Researcher: This site on a bacterial nitroreductase mixes exposed hydrophobic side chains with charged groups and glycine-rich loops. How does a binder cover the greasy parts while satisfying the polar ones?

Target: MAEGNYVKADLTLLGKDHIHAYQDTDGEVGYLWNGVPTLLLTTVGRRTGARRTTALIFARDGDDYLVVASTGGSPRDPDWYLNLSANPAVEIQVRAQHLQVVARTASDDEKPRLWKIVTDVWPNYDLYQSRTTRRIPVVVLSPA

Starting minibinder, 63 residues: MIFDELYESPKGQKAKKEIKKLMEKYRKELVKEGYTPDQINKILALFDLDMLKIFKKYGLIDF

Modelled complex:
């Protein structure tokens, strides 16, 4: 029950509530998740063909967007990564902007540079990598 | 990581409720101590390990 001089309740937006607020407000609510920027990624379900939307922390590399398939250090790839690996033509929303992008997994040669970029945004990716033997992919999303 | 997919199950909804209570508790404590909204956002970003513990408690992750 906070006064008007505190951080908005968007700090407690989780799951579908976060995604819906983001969509409804063009990211004015939800773009910053615990102080870090996020985008909405929509993929096509690899088994069902249904559209699936998730919110992800992102970083920039020039015109490209970077997202990380870490899932907090899970030994398994997240569903959104498996979906975009099967169907790499995907859509993102960044605030009010909607973009068609083509996804690819960062190559071994470029990953160390891109890992630095994403950890500058969210340092905990290093912690997540330490929790698993899975090489956590960095996904490059390039505007089509 | 935001973990949107983990919240969909009944166990995920229980975890979501517990996470919300924890984050509001931390936020209220930080407001009382005079932290600015930007400082609060940065501090709350550091509690992702607490979120992972809650997910593990409810069997949503096994790591």
């Amino acid at each position: 029950m906070a006064e008007g001089n505190y951080v908005k309740a968007d700090l407690t937006l989780l799951g579908k509530d976060h995604i819906h607020a983001y969509q409804d407000t063009d990211g004015e609510v939800g773009y910053l998740w615990n102080g870090v920027p996020t985008l909405l990624l929509t993929t096509v379900g690899r088994r069902t063909g249904a559209r699936r939307t998730t919110a992800l922390i992102f970083a920039r590399d020039g015109d490209d967007y970077l997202v990380v398939a870490s899932t907090g250090g899970s030994p398994r790839d997240p569903d959104w990564y498996l979906n975009l690996s099967a169907n790499p033509a995907v859509e993102i929303q960044v605030r009010a902007q909607h973009l068609q992008v083509v996804a690819r997994t960062a190559s071994d040669d470029e990953k160390p540079r891109l890992w630095k970029i994403v950890t500058d945004v969210w340092p905990n990716y290093d912690l997540y990598q330490s929790r698993t033997t899975r090489r956590i992919p960095v996904v490059v999303l390039s505007p089509a | 990581m935001i973990f949107d997919e983990l919240y969909e199950s009944p166990k995920g909804q229980k975890a979501k409720k517990e996470i919300k209570k924890l984050m509001e508790k931390y936020r209220k404590e930080l407001v009382k101590e005079g932290y600015t909204p930007d400082q609060i956002n940065k501090i709350l970003a550091l509690f992702d390990l607490d979120m992972l513990k809650i997910f593990k408690k409810y069997g949503l992750i096994d790591f």

Modeller: The structures here are computed, so every effect on binding is a prediction, not a measurement.

Researcher: In the opening round, classify M1E with I2L: enhancing, neutral or detrimental?

Modeller: Enhancing, by prediction, and this becomes the working design. Both original residues, in the binder's N-terminal loop, only graze the target. Glu1 hydrogen-bonds to target Ser70 and the backbone of Thr71, Gly72 and Tyr128, while Leu2 nestles against target His18, Trp33, Thr38, Ala55 and Leu56. Either mutation could drive the gain.

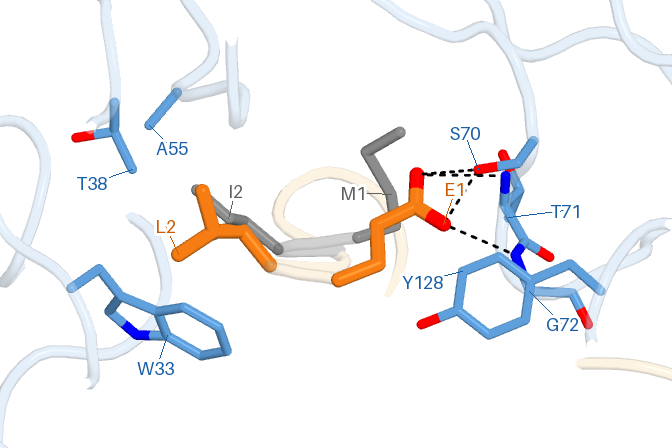
M1E and I2L near target Trp33, Ala55, Ser70 and Tyr128, with old side chains gray, new ones orange and target residues blue. Throughout, dashed lines are the polar contacts of just the one model drawn; a bond that most other predictions lack is treated as absent in the text.

Researcher: Is K28E with L49F neutral for binding?

Modeller: No, it is predicted to be very detrimental, so the working design stands. Lys28 in helix 2 has no steady contact, and Leu49 in helix 3 rests on target Leu127 and Arg131. The variant cannot be placed confidently, leaving the cause open.

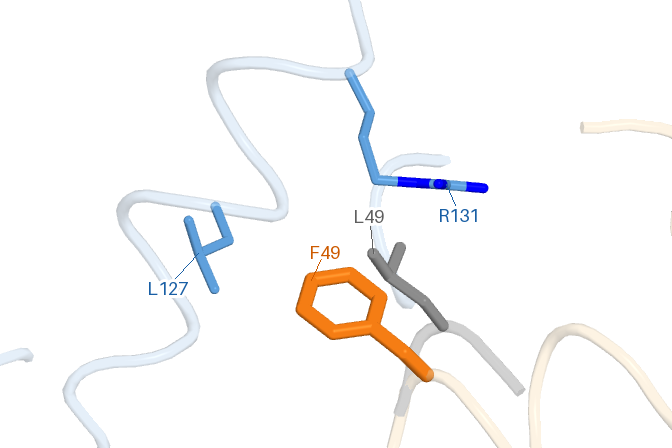
L49F beside target Leu127 and Arg131.

Researcher: Does Y7F with E24I damage the interface?

Modeller: No, predicted binding holds about level, but the pair is not kept. In helix 1, Phe7 covers target Leu14 as tyrosine does. In helix 2, Glu24 brushes target Leu11, whereas Ile24 leans on Thr12. Small losses elsewhere may offset that.

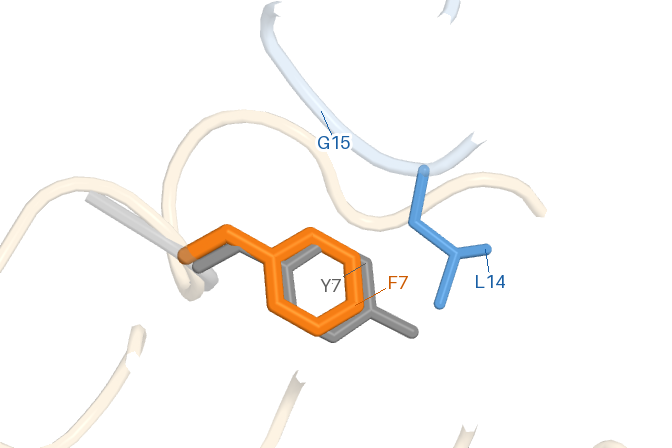
Y7F beside target Leu14 and Gly15.

Researcher: How would you classify E5V with R27Y?

Modeller: Strongly detrimental in the prediction, and discarded. Glu5 in helix 1 hydrogen-bonds to the backbone of target Asp79 and Trp80, which a valine side chain cannot do. Arg27 in helix 2 lies against target Tyr6 and Leu11. No reliable pose emerges to separate the two effects.

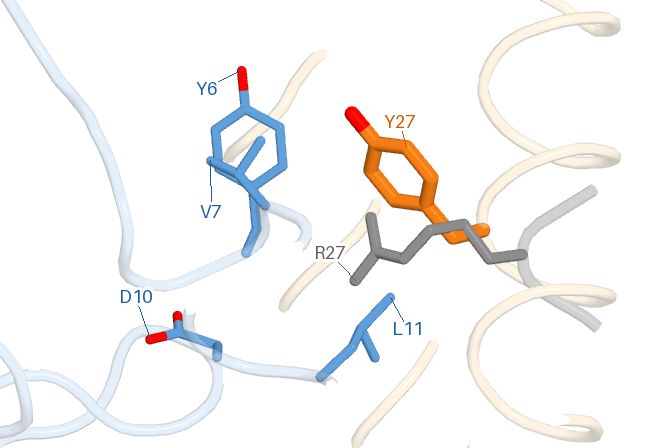
R27Y near target Tyr6, Val7, Asp10 and Leu11.

Researcher: Is I40M with L49F a neutral change?

Modeller: No, predicted binding weakens, so it is dropped. In helix 3, Ile40 skims target Tyr6, but Met40 finds no steady partner. Phe49 loses leucine's packing on target Leu127 and only grazes Arg131. Binder Glu1 also loses hydrogen bonds, suggesting that the fit shifts.

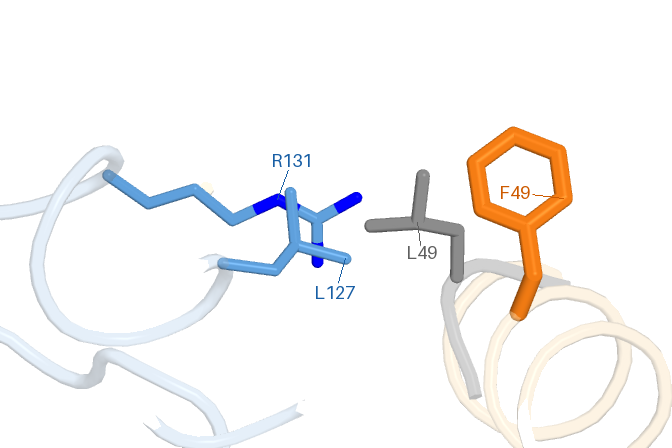
L49F with target Leu127 and Arg131.

Researcher: Would Y7F with L44M harm the interface?

Modeller: No, it likely benefits binding, and both join the working design. Phe7 stays on target Leu14, a hydrocarbon partner that needs no hydroxyl. Leu44 in helix 3 has no steady contact, and the more flexible Met44 just reaches target Asn34. These small differences don't explain the gain.

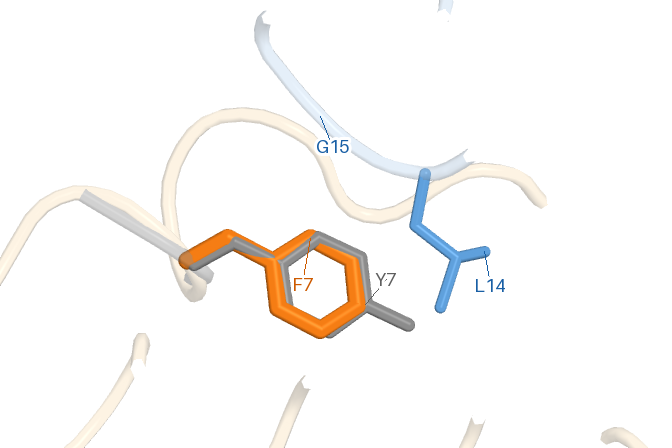
Y7F next to target Leu14 and Gly15.

Researcher: Where does L52F fall: enhancing, neutral or detrimental?

Modeller: Detrimental, with a large predicted loss, so Leu52 stays. This helix 3 leucine lightly touches target Gly72 and Arg131. The ring packs against both and Tyr128, but binder Glu1 loses backbone partners and Leu49 leaves target Leu127. The added bulk seems to displace useful neighbours.

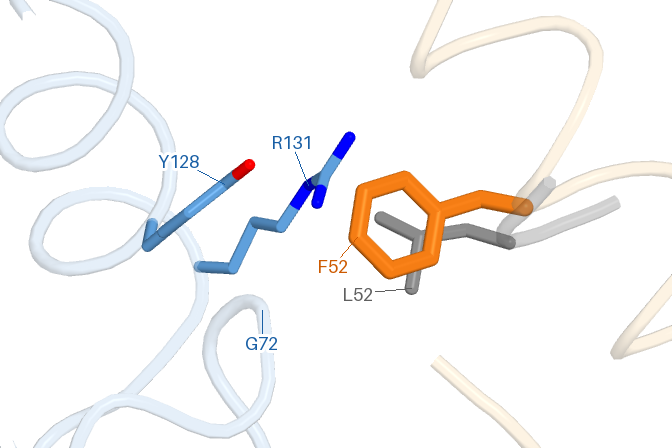
L52F among target Gly72, Tyr128 and Arg131.

Researcher: Is L49F alone neutral?

Modeller: No, it is predicted to be beneficial, and it is carried forward. Leu49 contacts target Leu127, while Phe49 spans Leu127 and Tyr128, plausibly burying more hydrophobic surface, although binder Glu1 loses its backbone bond to Tyr128. The earlier failures may reflect the accompanying mutations, or the absence of binder Phe7 and Met44.

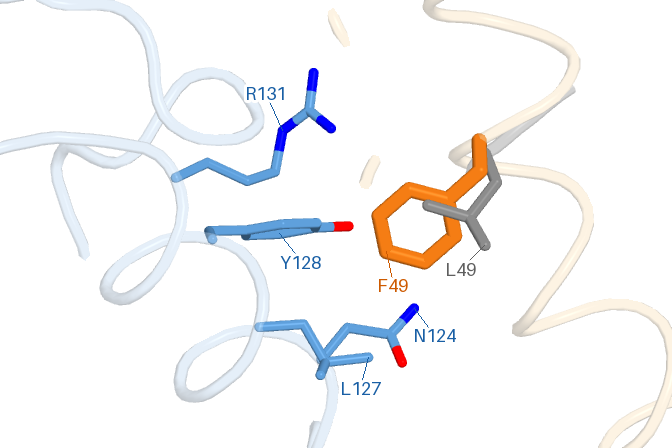
L49F near target Asn124, Leu127, Tyr128 and Arg131.

Researcher: Does M23F with E24K hurt the interface?

Modeller: Yes, binding likely suffers badly, and neither is kept. In helix 2, Met23 rests on target Leu14 and Glu24 on Thr12. Phe23 leaves Leu14 and merely brushes Leu11, while Lys24 hardly reaches Thr12. Poorer coverage of this target loop may be the cost.

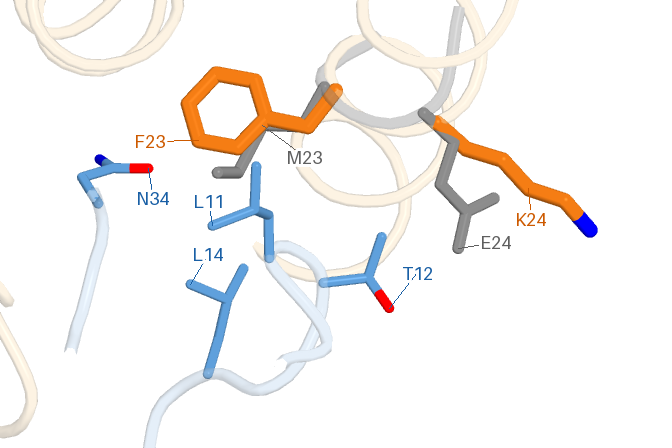
M23F and E24K near target Leu11, Thr12, Leu14 and Asn34.

Researcher: How do you rate D48W?

Modeller: Strongly detrimental in the model, so Asp48 remains. From helix 3, it hydrogen-bonds to target Tyr128. Tryptophan also bonds there and packs against target Trp33, Trp122 and Tyr128. However, binder Glu1 loses its hold on target Ser70, Gly72 and Tyr128 and bonds to Trp80, suggesting that the indole crowds it out.

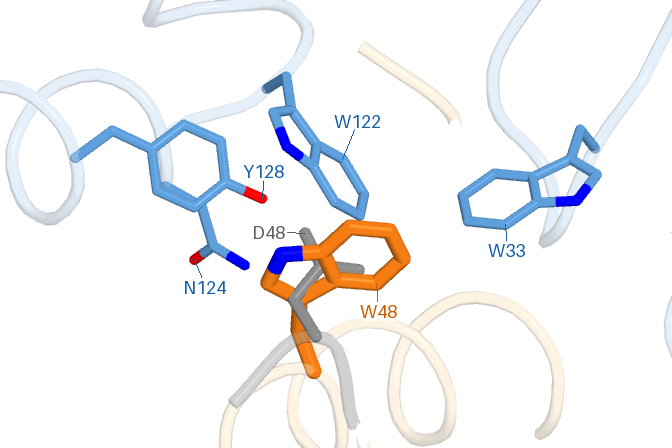
D48W among target Trp33, Trp122, Asn124 and Tyr128.

Researcher: Does E8K with N41Q leave binding unchanged?

Modeller: No, the prediction is far worse, with no trustworthy pose, and the pair is discarded. Glu8 in helix 1 forms a salt bridge with target Arg52, which lysine would be expected to repel. Asn41 in helix 3 fits against target Asn34 and Gly35, where a longer amide might also cause trouble.

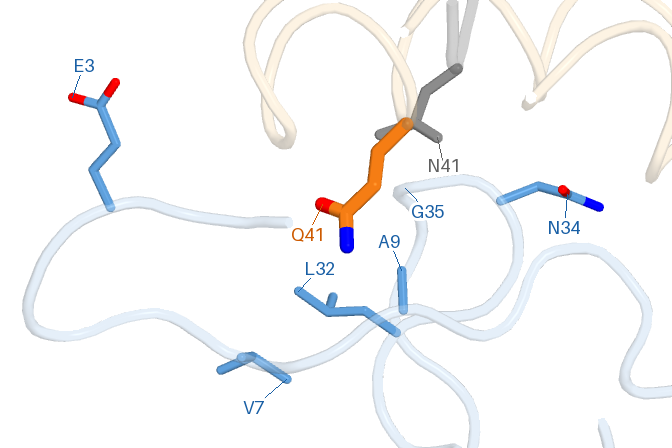
N41Q near target Val7, Leu32, Asn34 and Gly35.

Researcher: Can you tell me whether L52M damages the interface?

Modeller: Yes, binding likely suffers, so leucine stays. Met52 keeps leucine's contact with target Gly72 and adds Arg131, but binder Phe49 comes off target Tyr128. As with phenylalanine here, extra reach appears to disturb a neighbour.

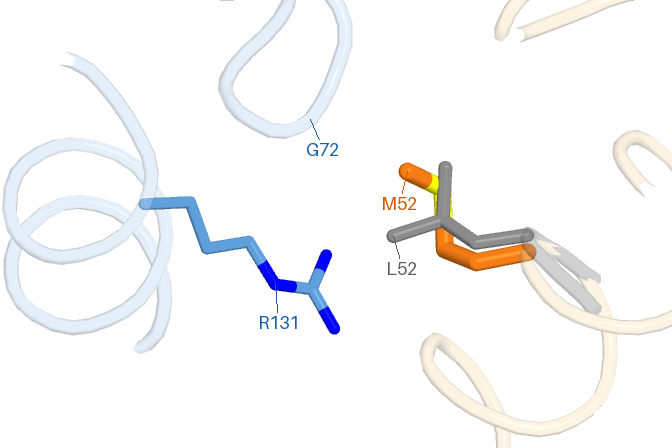
L52M beside target Gly72 and Arg131.

Researcher: Which class does R27A belong in?

Modeller: Detrimental, as modelled, and it is not kept. Arg27 in helix 2 packs against target Leu11 and hydrogen-bonds to Asn34. Alanine still touches Leu11 but cannot supply the polar link, which probably explains the loss.

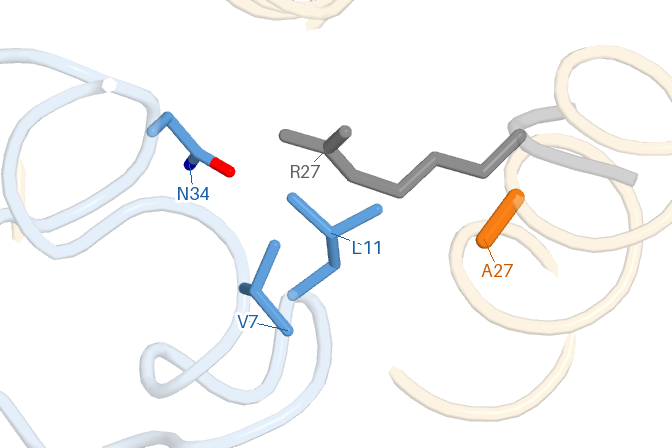
R27A near target Val7, Leu11 and Asn34.

Researcher: Is E1S with F63T neutral?

Modeller: No, it is computed to be much worse, so both terminal residues stay. Glu1 bonds to target Ser70, Thr71 and Gly72, and Phe63 lies over target Gly73, Ser74 and Pro75. Shorter side chains may fall short of this loop, though without a dependable pose that is conjecture.

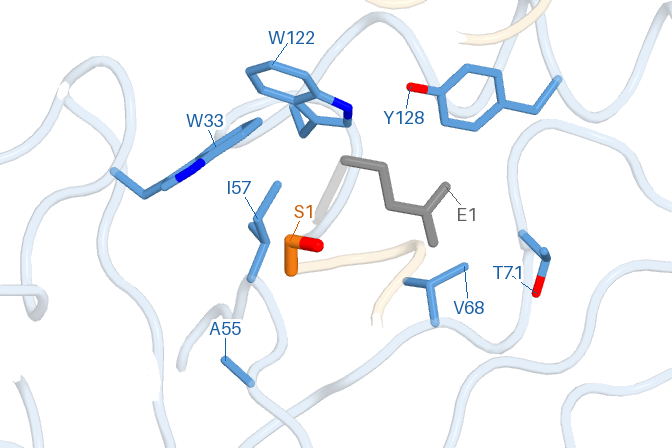
E1S laid onto the earlier design's pose, near target Trp33, Thr71, Trp122 and Tyr128.

Researcher: Does E5D with M23F impair the interface?

Modeller: Yes, predicted binding drops sharply, and the pair is set aside. Asp5 loses glutamate's hydrogen bonds to the backbone of target Asp79 and Trp80, yet remains near Asp79's negative charge. Phe23 again gives up methionine's contact with target Leu14, and binder Glu1 loses hydrogen bonds. Neither mutation can be singled out.

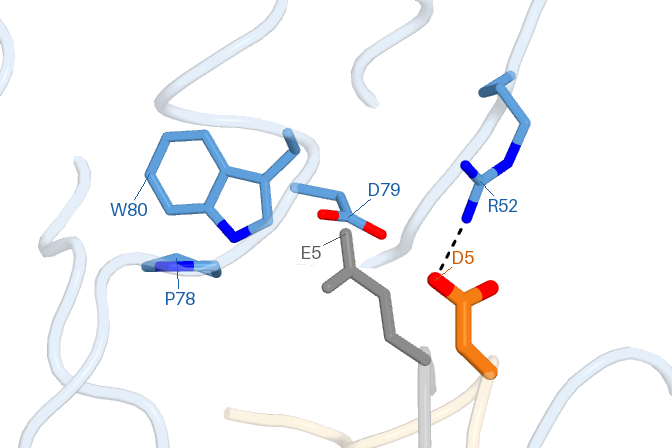
E5D near target Arg52, Pro78, Asp79 and Trp80.

Researcher: How would you classify K20Q with E24I?

Modeller: Enhancing, in the prediction, and both enter the working design. In helix 2, Lys20 packs on target Thr12 and Leu14. Gln20 keeps Leu14 and hydrogen-bonds to Thr12's backbone, a natural role for an amide. Ile24 replaces glutamate against Thr12, and binder Arg27 and Lys28 now reach target Val7. The credit belongs to the pair.

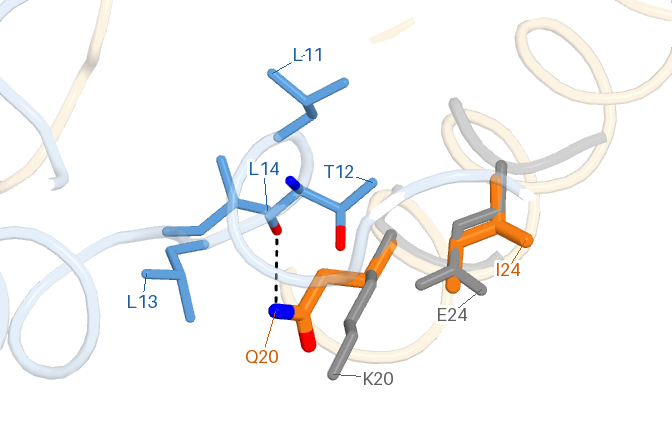
K20Q and E24I along target Leu11, Thr12, Leu13 and Leu14.

Researcher: Is L6F with Q20F neutral for binding?

Modeller: No, it is predicted to be highly detrimental, and is dropped. Leu6 in helix 1 only grazes target Thr71, while Gln20 bonds to the backbone of target Thr12. A phenyl ring cannot make that bond, but the pose is too uncertain to assign blame.

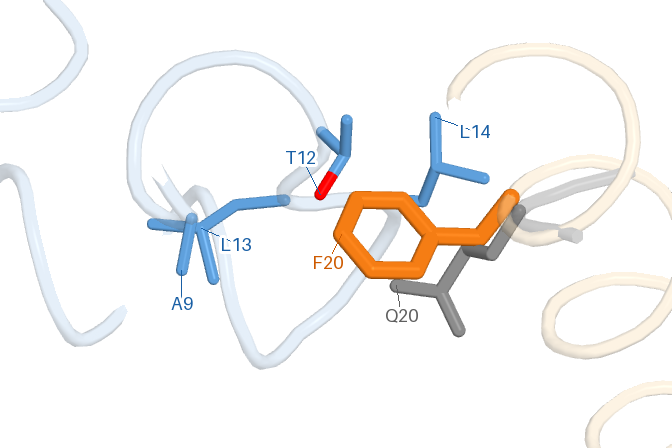
Q20F laid onto the earlier design's pose, near target Ala9, Thr12, Leu13 and Leu14.

Researcher: Would L2N with F63Y damage the interface?

Modeller: Yes, binding likely suffers greatly, so the working design stands. Asn2 gains hydrogen bonds to target Thr54 and Ala55 but gives up leucine's packing on His18 and Trp33. Tyr63 keeps most of phenylalanine's loop contacts and bonds to the backbone of target Thr71 and to Arg131. The new polar links may not repay the lost hydrophobic burial.

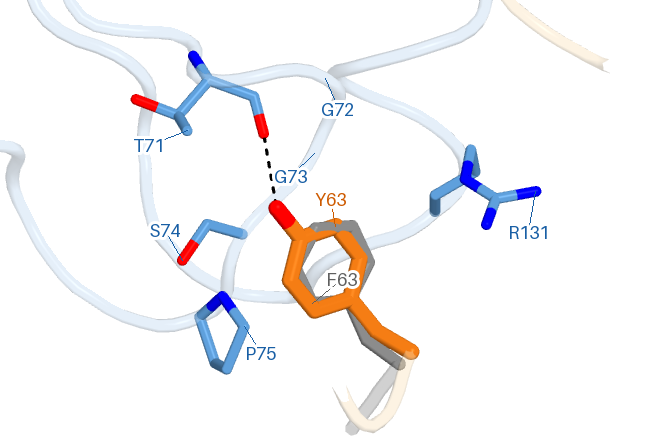
F63Y near target Thr71, Gly73, Ser74, Pro75 and Arg131.

Researcher: Which design is best overall?

Modeller: The one carrying M1E, I2L, Y7F, K20Q, E24I, L44M and L49F. It is predicted to bind far better than the start, with a confidently modelled interface.

Final sequence: ELFDELFESPKGQKAKKEIQKLMIKYRKELVKEGYTPDQINKIMALFDFDMLKIFKKYGLIDF

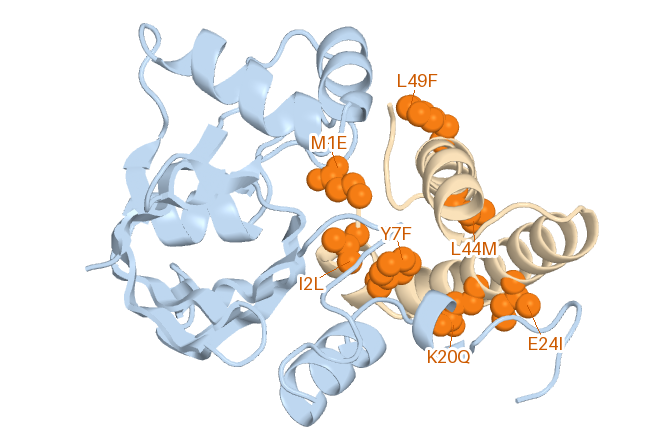
The final complex, with the target pale blue, the binder pale orange and side chains that differ from the start as orange spheres.

Researcher: What does this target want from a binder?

Modeller: The predictions favor hydrophobic cover from binder Leu2 near target Trp33 and Leu56, Phe7 and Met23 on Leu14, Phe49 on Leu127 and Tyr128, and Phe63 over the Gly73 loop. They favor polar side chains long enough to reach their target partners: Glu1 to the Ser70 loop, Glu5 to the Trp80 backbone, Glu8 to Arg52, Gln20 to the Thr12 backbone and Arg27 to Asn34. Several of these preferences rest on paired mutations, so they are tentative.

Single mutations give the clearest warnings. The predictions favor compact Asp48 and Leu52 in the binder, and disfavor trimming Arg27 to alanine or adding bulk that gains local contacts while dislodging Glu1 or the side chain at position 49.